# Designing a minibinder for dynein light chain

The target is eukaryotic dynein light chain.

Target sequence: MSQSSGNPVLKASDISDDMKEDVFAISLDAIEKCQLERDIAASIKKHLDVKYGKTWHVIVGKNFGSYVTHEKGHFMYFYVGPLAFLVFKTA

Starting minibinder: MKEIKRFKTYKEALEYFNELIEEYEDSNVIIFIGKDKKGEFVVILMEVEIKDTTKVQVFNNPDDFESSESSSAIDNLLDLFLNEQ

Backbone model:
């Protein structure tokens, strides 16, 4: 499984520019360090929970649908290569 | 509250997914749909308490979801929910 990925492609968001760039950076770092989608998701969540407070939800993968309620200003949905990243905060 | 329900077909799972969206229109929810590693279609519902919210629906599925690969995202969510109990 490749650790190298393309640039993120933003599909939907409700987030400040500074936080958006931070989420992208955290996510790319997680992809570089982790081999499994579940480890990537866990790494991003832990980093965001520590930096921005709980509770973040991070879903990384393919072939899923979702309907989410999120805290305003705390939502991103983007692709890095073939993987979808759903990142949002609830509390 | 969280709820997990499995279906043999995508059509049944999607119908349930859409019913939940209508049922919980005025509630704060997180709902997922996908195929697990055993090939069953899973709908996962969580109720959450949050302030100052909005809702969004996003899908990442192939044209023929029934024949697609399982969703590791769904399997990982199932593991997370079961370990939190």
């Amino acid at each position: 499984m490749s650790q190298s990925s393309g640039n993120p492609v933003l599909k939907a968001s409700d987030i400040s520019d500074d936080m958006k760039e931070d989420v992208f950076a955290i996510s790319l770092d997680a992809i570089e360090k982790c081999q499994l989608e579940r480890d990537i998701a866990a790494s991003i969540k832990k980093h965001l929970d520590v930096k921005y407070g709980k509770t973040w939800h991070v879903i990384v993968g393919k072939n899923f649908g979702s309907y989410v309620t999120h805290e305003k200003g705390h939502f991103m949905y983007f692709y890095v290569g073939p993987l979808a990243f759903l990142v949002f905060k609830t509390a | 509250m969280k709820e997990i329900k499995r279906f043999k077909t995508y059509k049944e799972a999607l119908e349930y997914f859409n019913e939940l969206i209508e049922e919980y229109e005025d509630s704060n929810v997180i709902i997922f749909i996908g195929k697990d590693k055993k090939g069953e279609f899973v709908v996962i519902l969580m109720e959450v308490e949050i302030k100052d919210t909005t809702k969004v629906q996003v899908f990442n599925n192939p044209d023929d979801f029934e024949s697609s690969e399982s969703s590791s995202a769904i399997d990982n969510l199932l593991d997370l929910f079961l370990n939190e109990q």

Every statement about binding here comes from a prediction, and the structures too are computed rather than measured.

## The paired strands and their neighbouring loops

What happens with histidine in place of both Lys51 and Asn61 in the binder? Computed binding stays about level, and the starting design remains the incumbent, the one to beat. These loop residues only graze the target's Glu71 and Asn63, respectively, and the histidines do the same, so there seems to be little at stake.

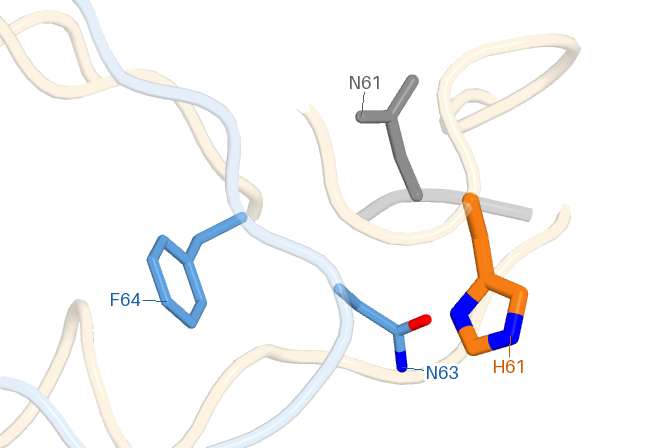
Histidine in place of binder Asn61, near target Asn63 and Phe64, with the old side chain gray, the new one orange and the target's residues blue. Each close-up shows one of several predicted models, with close polar atoms joined by dashes; the text counts only contacts that most of the models share.

How about isoleucine in place of the binder's Val58, with aspartate in place of Asn61? Expected affinity hardly moves. On the binder's fourth strand, isoleucine keeps valine's backbone hydrogen bonds to target Ser66 and its contact with Tyr77, while also reaching Phe75. Asp61 drifts off the target, and binder Asp52 loses its salt bridge to target Lys72. These changes may be minor or may cancel.

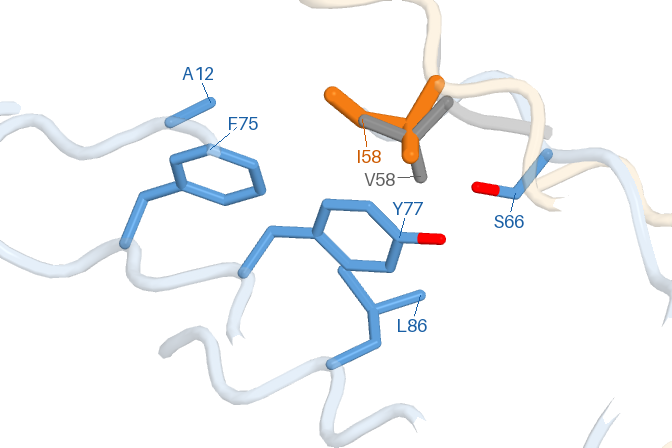
Isoleucine in place of binder Val58, among target Ser66, Phe75, Tyr77 and Leu86.

What does alanine in place of both Val29 and Asn76 do for the binder? It leaves computed binding about the same. Position 29, on the second strand, stops leaning on target Tyr67 but keeps its backbone hydrogen bonds to Thr69. Position 76, on the third helix, now only brushes target Arg38. Neither side-chain contact appears essential.

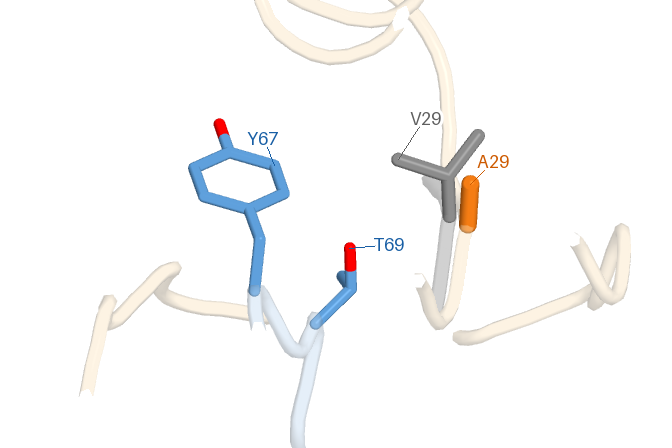
Alanine in place of binder Val29, beside target Tyr67 and Thr69.

And alanine in place of the binder's Thr53, with serine in place of Thr54? Computed binding goes up, and this design becomes the incumbent, carrying both swaps forward. At the start of the fourth strand, Thr53 rests against target Thr69, which alanine only skims. Ser54 keeps the backbone hydrogen bond to target His70 but sheds threonine's packing against His70 and Lys72. Lighter contact does not obviously explain a gain. Smaller, unbranched side chains may let the strand settle more easily, though neither swap can be credited alone.

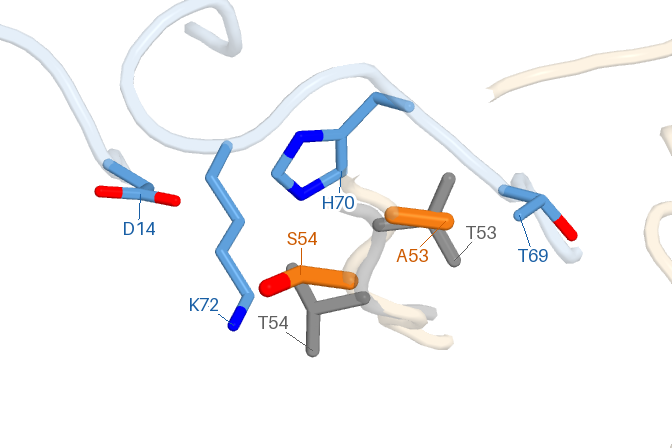
Alanine and serine in place of binder Thr53 and Thr54, near target Thr69, His70 and Lys72.

## Around the target's Lys72 and Phe75

What comes of asparagine in place of the binder's Asp52 and alanine in place of Asn60? Predicted affinity is essentially unchanged. In the loop before the fourth strand, neutral Asn52 gives up the salt bridge and packing with target Lys72 but holds the backbone hydrogen bond. At the strand's far end, Ala60 loses a hydrogen bond to target Tyr79, while pairing with the backbone of Asn63 and Phe64 and touching the latter. Backbone pairing may be enough at both ends.

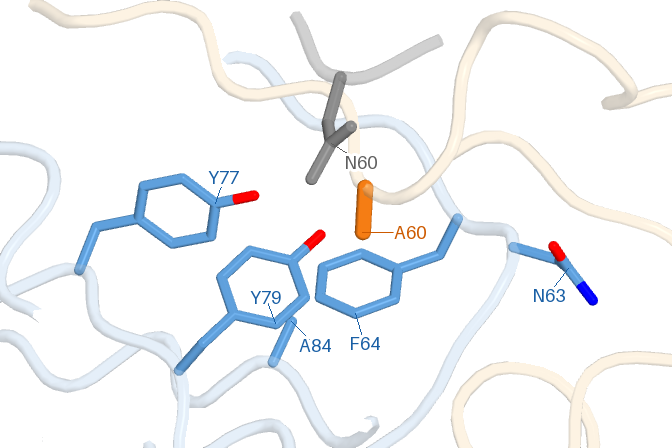
Alanine in place of binder Asn60, near target Asn63, Phe64 and Tyr79.

What if asparagine in place of the binder's Asp52 comes with isoleucine in place of Leu80? Again, computed binding holds steady. Asn52 keeps its backbone bond and packing with target Lys72, and position 80, on the third helix, makes no lasting target contact either way. The salt bridge looks dispensable, as is common where water competes for charged groups.

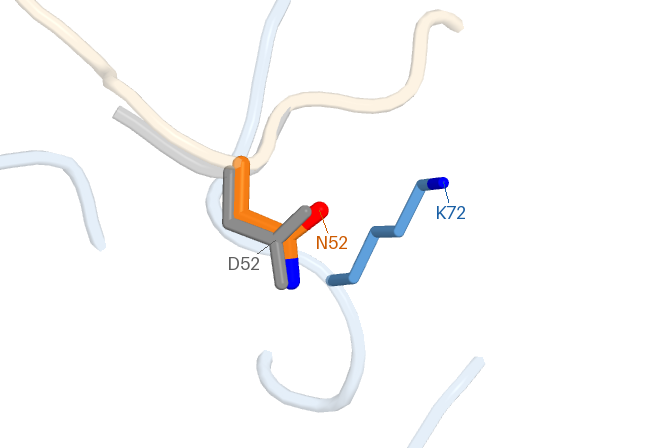
Asparagine in place of binder Asp52, beside target Lys72.

How does the binder fare with threonine in place of Asp52 and histidine in place of Lys55? Computed binding goes down. Thr52 loses the salt bridge to target Lys72, but asparagine loses it too without evident cost. His55, on the fourth strand, still lies against target Tyr67 and Thr69, and new hydrogen bonds form to Thr69 and Glu71, while binder Gln57 leaves Tyr67. The contacts offer no clear reason for the drop.

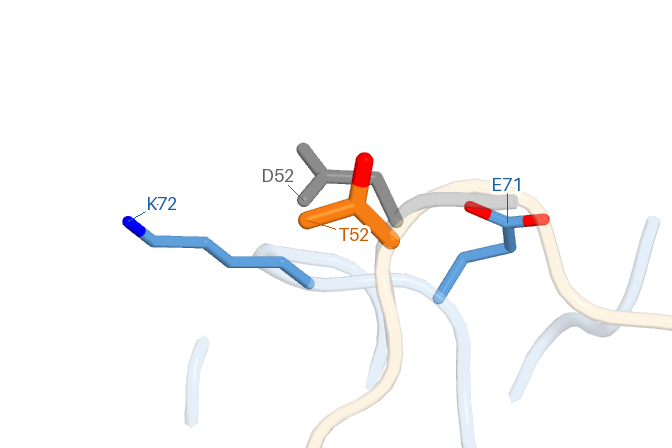
Threonine in place of binder Asp52, beside target Glu71 and Lys72.

What about isoleucine in place of the binder's Val56, plus glutamate in place of Asp64? The design is predicted to bind about as well as the incumbent. Ile56 repeats valine's role on the fourth strand, pairing with the backbone of target Val68 and touching Phe75, so either branched hydrophobic residue seems to fit. Glu64, on the second helix, just reaches target Asn63.

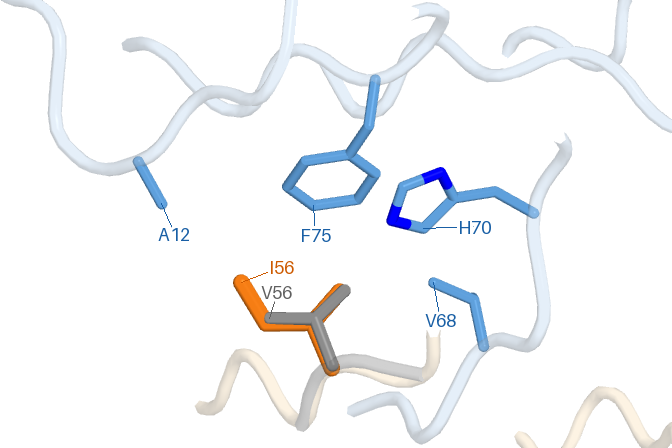
Isoleucine in place of binder Val56, near target Val68, His70 and Phe75.

## Along the target strand bearing Tyr67

What follows from aspartate in place of the binder's Glu25 and isoleucine in place of Val29? No real shift in computed binding. Loop position 25 has no stable target contact with either acid. Ile29 preserves both the packing against target Tyr67 and the backbone bonds to Thr69, and its extra carbon finds no new partner.

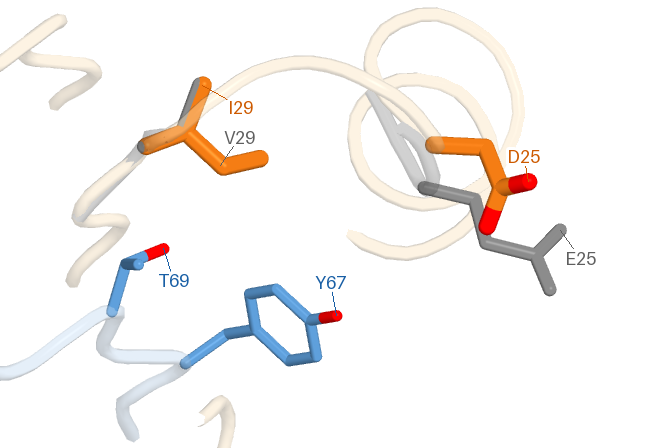
Isoleucine and aspartate in place of binder Val29 and Glu25, with target Tyr67 and Thr69.

And asparagine in place of the binder's Val29, with histidine in place of Pro62? This pair is expected to reduce affinity. Asn29 keeps the backbone bonds to target Thr69 and loses contact with Tyr67, while His62, on the second helix, loses proline's faint touch on target Asn63. Since alanine at 29 also gives up Tyr67, that loss alone is an unlikely cause. A polar amide may be poorly accommodated here, or proline's rigidity may matter.

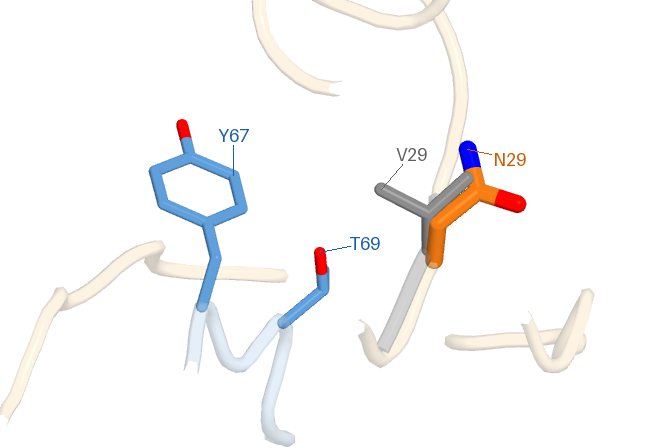
Asparagine in place of binder Val29, beside target Tyr67 and Thr69.

What is the effect of aspartate in place of the binder's Asn28 and tryptophan in place of Phe59? Computed binding is much as before. Loop residue 28 still meets target Thr69, and the larger ring on the fourth strand still lies over Gly65, whose lack of a side chain plausibly leaves room for either aromatic. Nearby, binder Lys55 gains a hydrogen bond to target Thr69, and binder Asn60 loses its bond to target Tyr79.

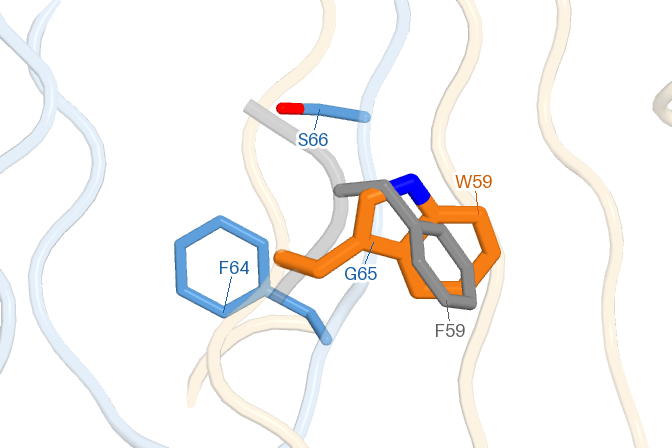
Tryptophan in place of binder Phe59, near target Phe64, Gly65 and Ser66.

How does the binder respond to methionine in place of Ile21 and tyrosine in place of Ile30? Computed binding goes down sharply. Met21, on the first helix, retains the contact with target Tyr67. On the second strand, Ile30 sits against target Phe88, and tyrosine adds packing with His57, Val68 and Thr90, plus hydrogen bonds to His57 and Thr90. These added contacts do not explain the fall. The bulky ring may crowd the site, or flexible methionine may support the fold less well.

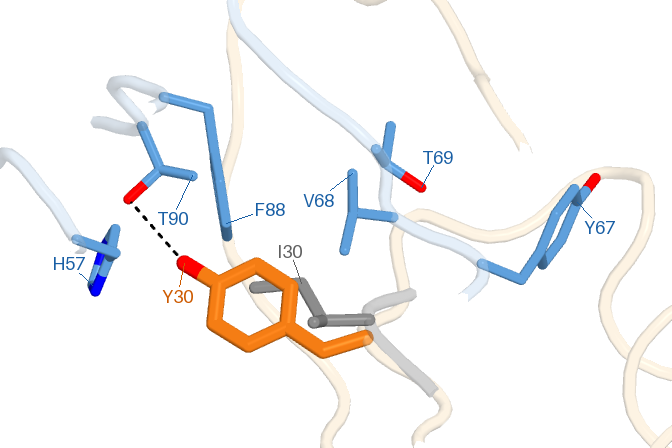
Tyrosine in place of binder Ile30, among target His57, Val68, Phe88 and Thr90.

What happens with lysine in place of the binder's Phe32 and isoleucine in place of Lys55? The swaps are expected to reduce affinity greatly. In the incumbent, Phe32 extends from the second strand onto target Ile59 and Ser66, and Lys55 lies along target Tyr67 and Thr69. The new design cannot be placed reliably on the target, so its contacts are unknown. A charge beside hydrophobic Ile59 is a plausible problem, although the other design altering Lys55 also loses ground.

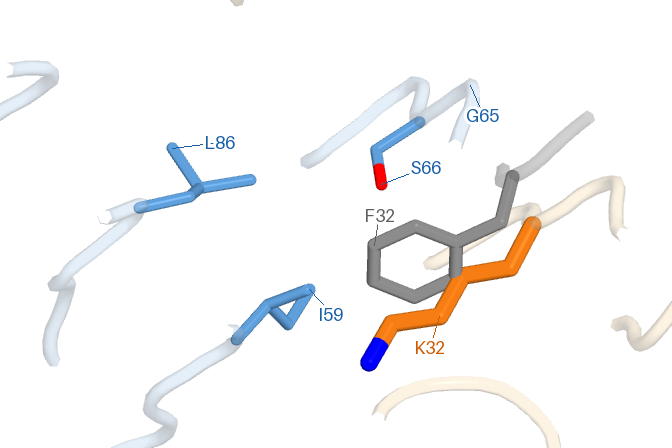
Lysine in place of binder Phe32, with target Ile59, Gly65, Ser66 and Leu86.

## The binder's third helix and the interface loops

What does phenylalanine in place of both Ala73 and Ile74 do on the binder's third helix? Computed binding goes down. Both original residues touch target Phe64. Phe73 keeps that contact and reaches target Ile59, but Phe74 has no lasting partner, and binder Ser71 loses its hydrogen bond to the backbone of target Lys62. The large rings may push the helix out of position.

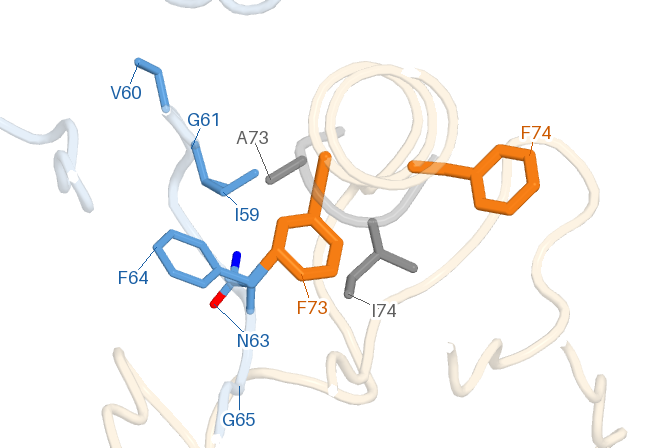
Phenylalanine in place of binder Ala73 and Ile74, near target Ile59, Asn63 and Phe64.

How about tyrosine in place of the binder's Pro62, with lysine in place of Ala73? This too is expected to reduce affinity. Tyr62 loses the light contact with target Asn63. Lys73 trades packing against target Phe64 for a backbone hydrogen bond with Glu37, while binder Ser71 and Ser72 lose their bonds to target Lys62 and Glu37. Position 73 may need to stay small, but replacing the proline is again a possible cause.

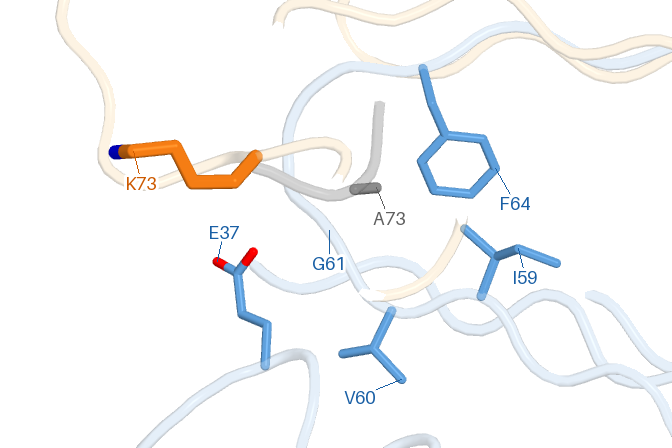
Lysine in place of binder Ala73, near target Glu37, Ile59 and Phe64.

What if the binder has tyrosine in place of Asp64 and valine in place of Ser71? Computed binding goes down. Ser71, in the loop before the third helix, touches target Asn63 and hydrogen bonds to the backbone of Lys62. Valine has no hydroxyl and keeps neither contact, while Tyr64 merely grazes target Asn63. Losing the serine is the likelier cause, though it is not tested alone.

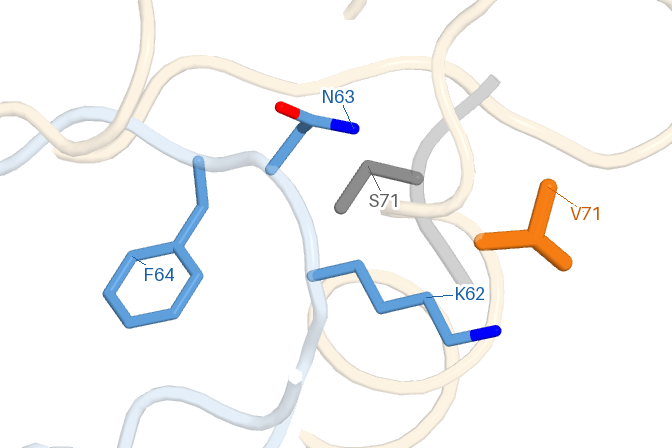
Valine in place of binder Ser71, near target Lys62, Asn63 and Phe64.

What comes of alanine in place of the binder's Ile50 and glutamate in place of Asp75? The pair is expected to enhance affinity, and this design becomes the incumbent. Loop residue Ile50 presses against target Thr69, His70, Glu71 and Thr90, a patch that alanine only skims. Position 75, on the third helix, makes no stable target contact before or after. Less bulk may let the loop relax, or glutamate may favor the helix, but the contacts do not settle which.

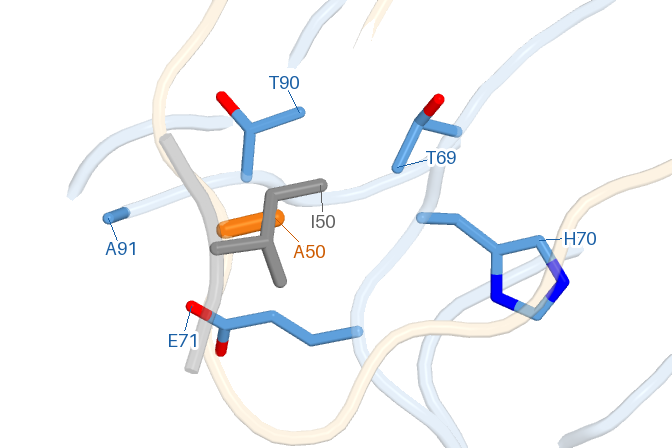
Alanine in place of binder Ile50, near target Thr69, Glu71, Thr90 and Ala91.

## The whole interface

That last design is the best overall, combining Ala50, Ala53, Ser54 and Glu75. It is expected to enhance affinity greatly over the start.

Final minibinder: MKEIKRFKTYKEALEYFNELIEEYEDSNVIIFIGKDKKGEFVVILMEVEAKDASKVQVFNNPDDFESSESSSAIENLLDLFLNEQ

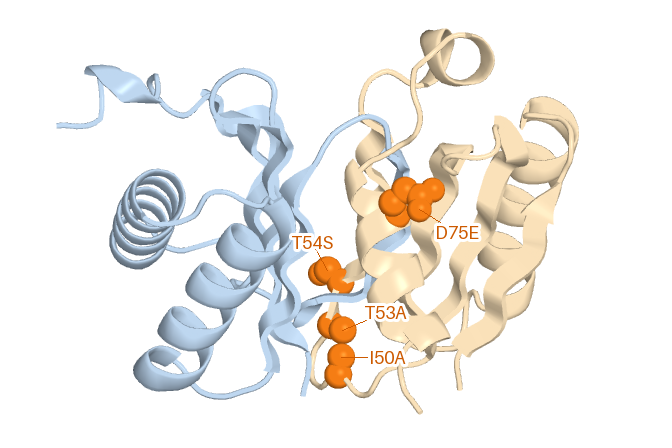
The final complex, with the target pale blue, the binder pale orange and side chains that differ from the start as orange spheres.

The predictions favor a binder that pairs its backbone with the target from Phe64 to Lys72, through binder positions 29, 31 and 33 and positions 52, 54, 56, 58 and 60. Hydrophobic side chains accompany that pairing: binder Ile30 against target Phe88, binder Phe32 against target Ile59, and valine or isoleucine at 56 and 58 against target Phe75 and Tyr77. Binder position 29 accepts alanine, valine or isoleucine, 59 accepts phenylalanine or tryptophan, and 52 need not be charged.

They also favor small residues at binder positions 50, 53, 54 and 73, and a serine at 71 to bond with the target's backbone. They argue against tyrosine at 30 and lysine at 32 most strongly, and also against asparagine at 29, bulk at 73, and replacing Lys55 or Pro62. Because the swaps come in pairs, each of these preferences remains an inference.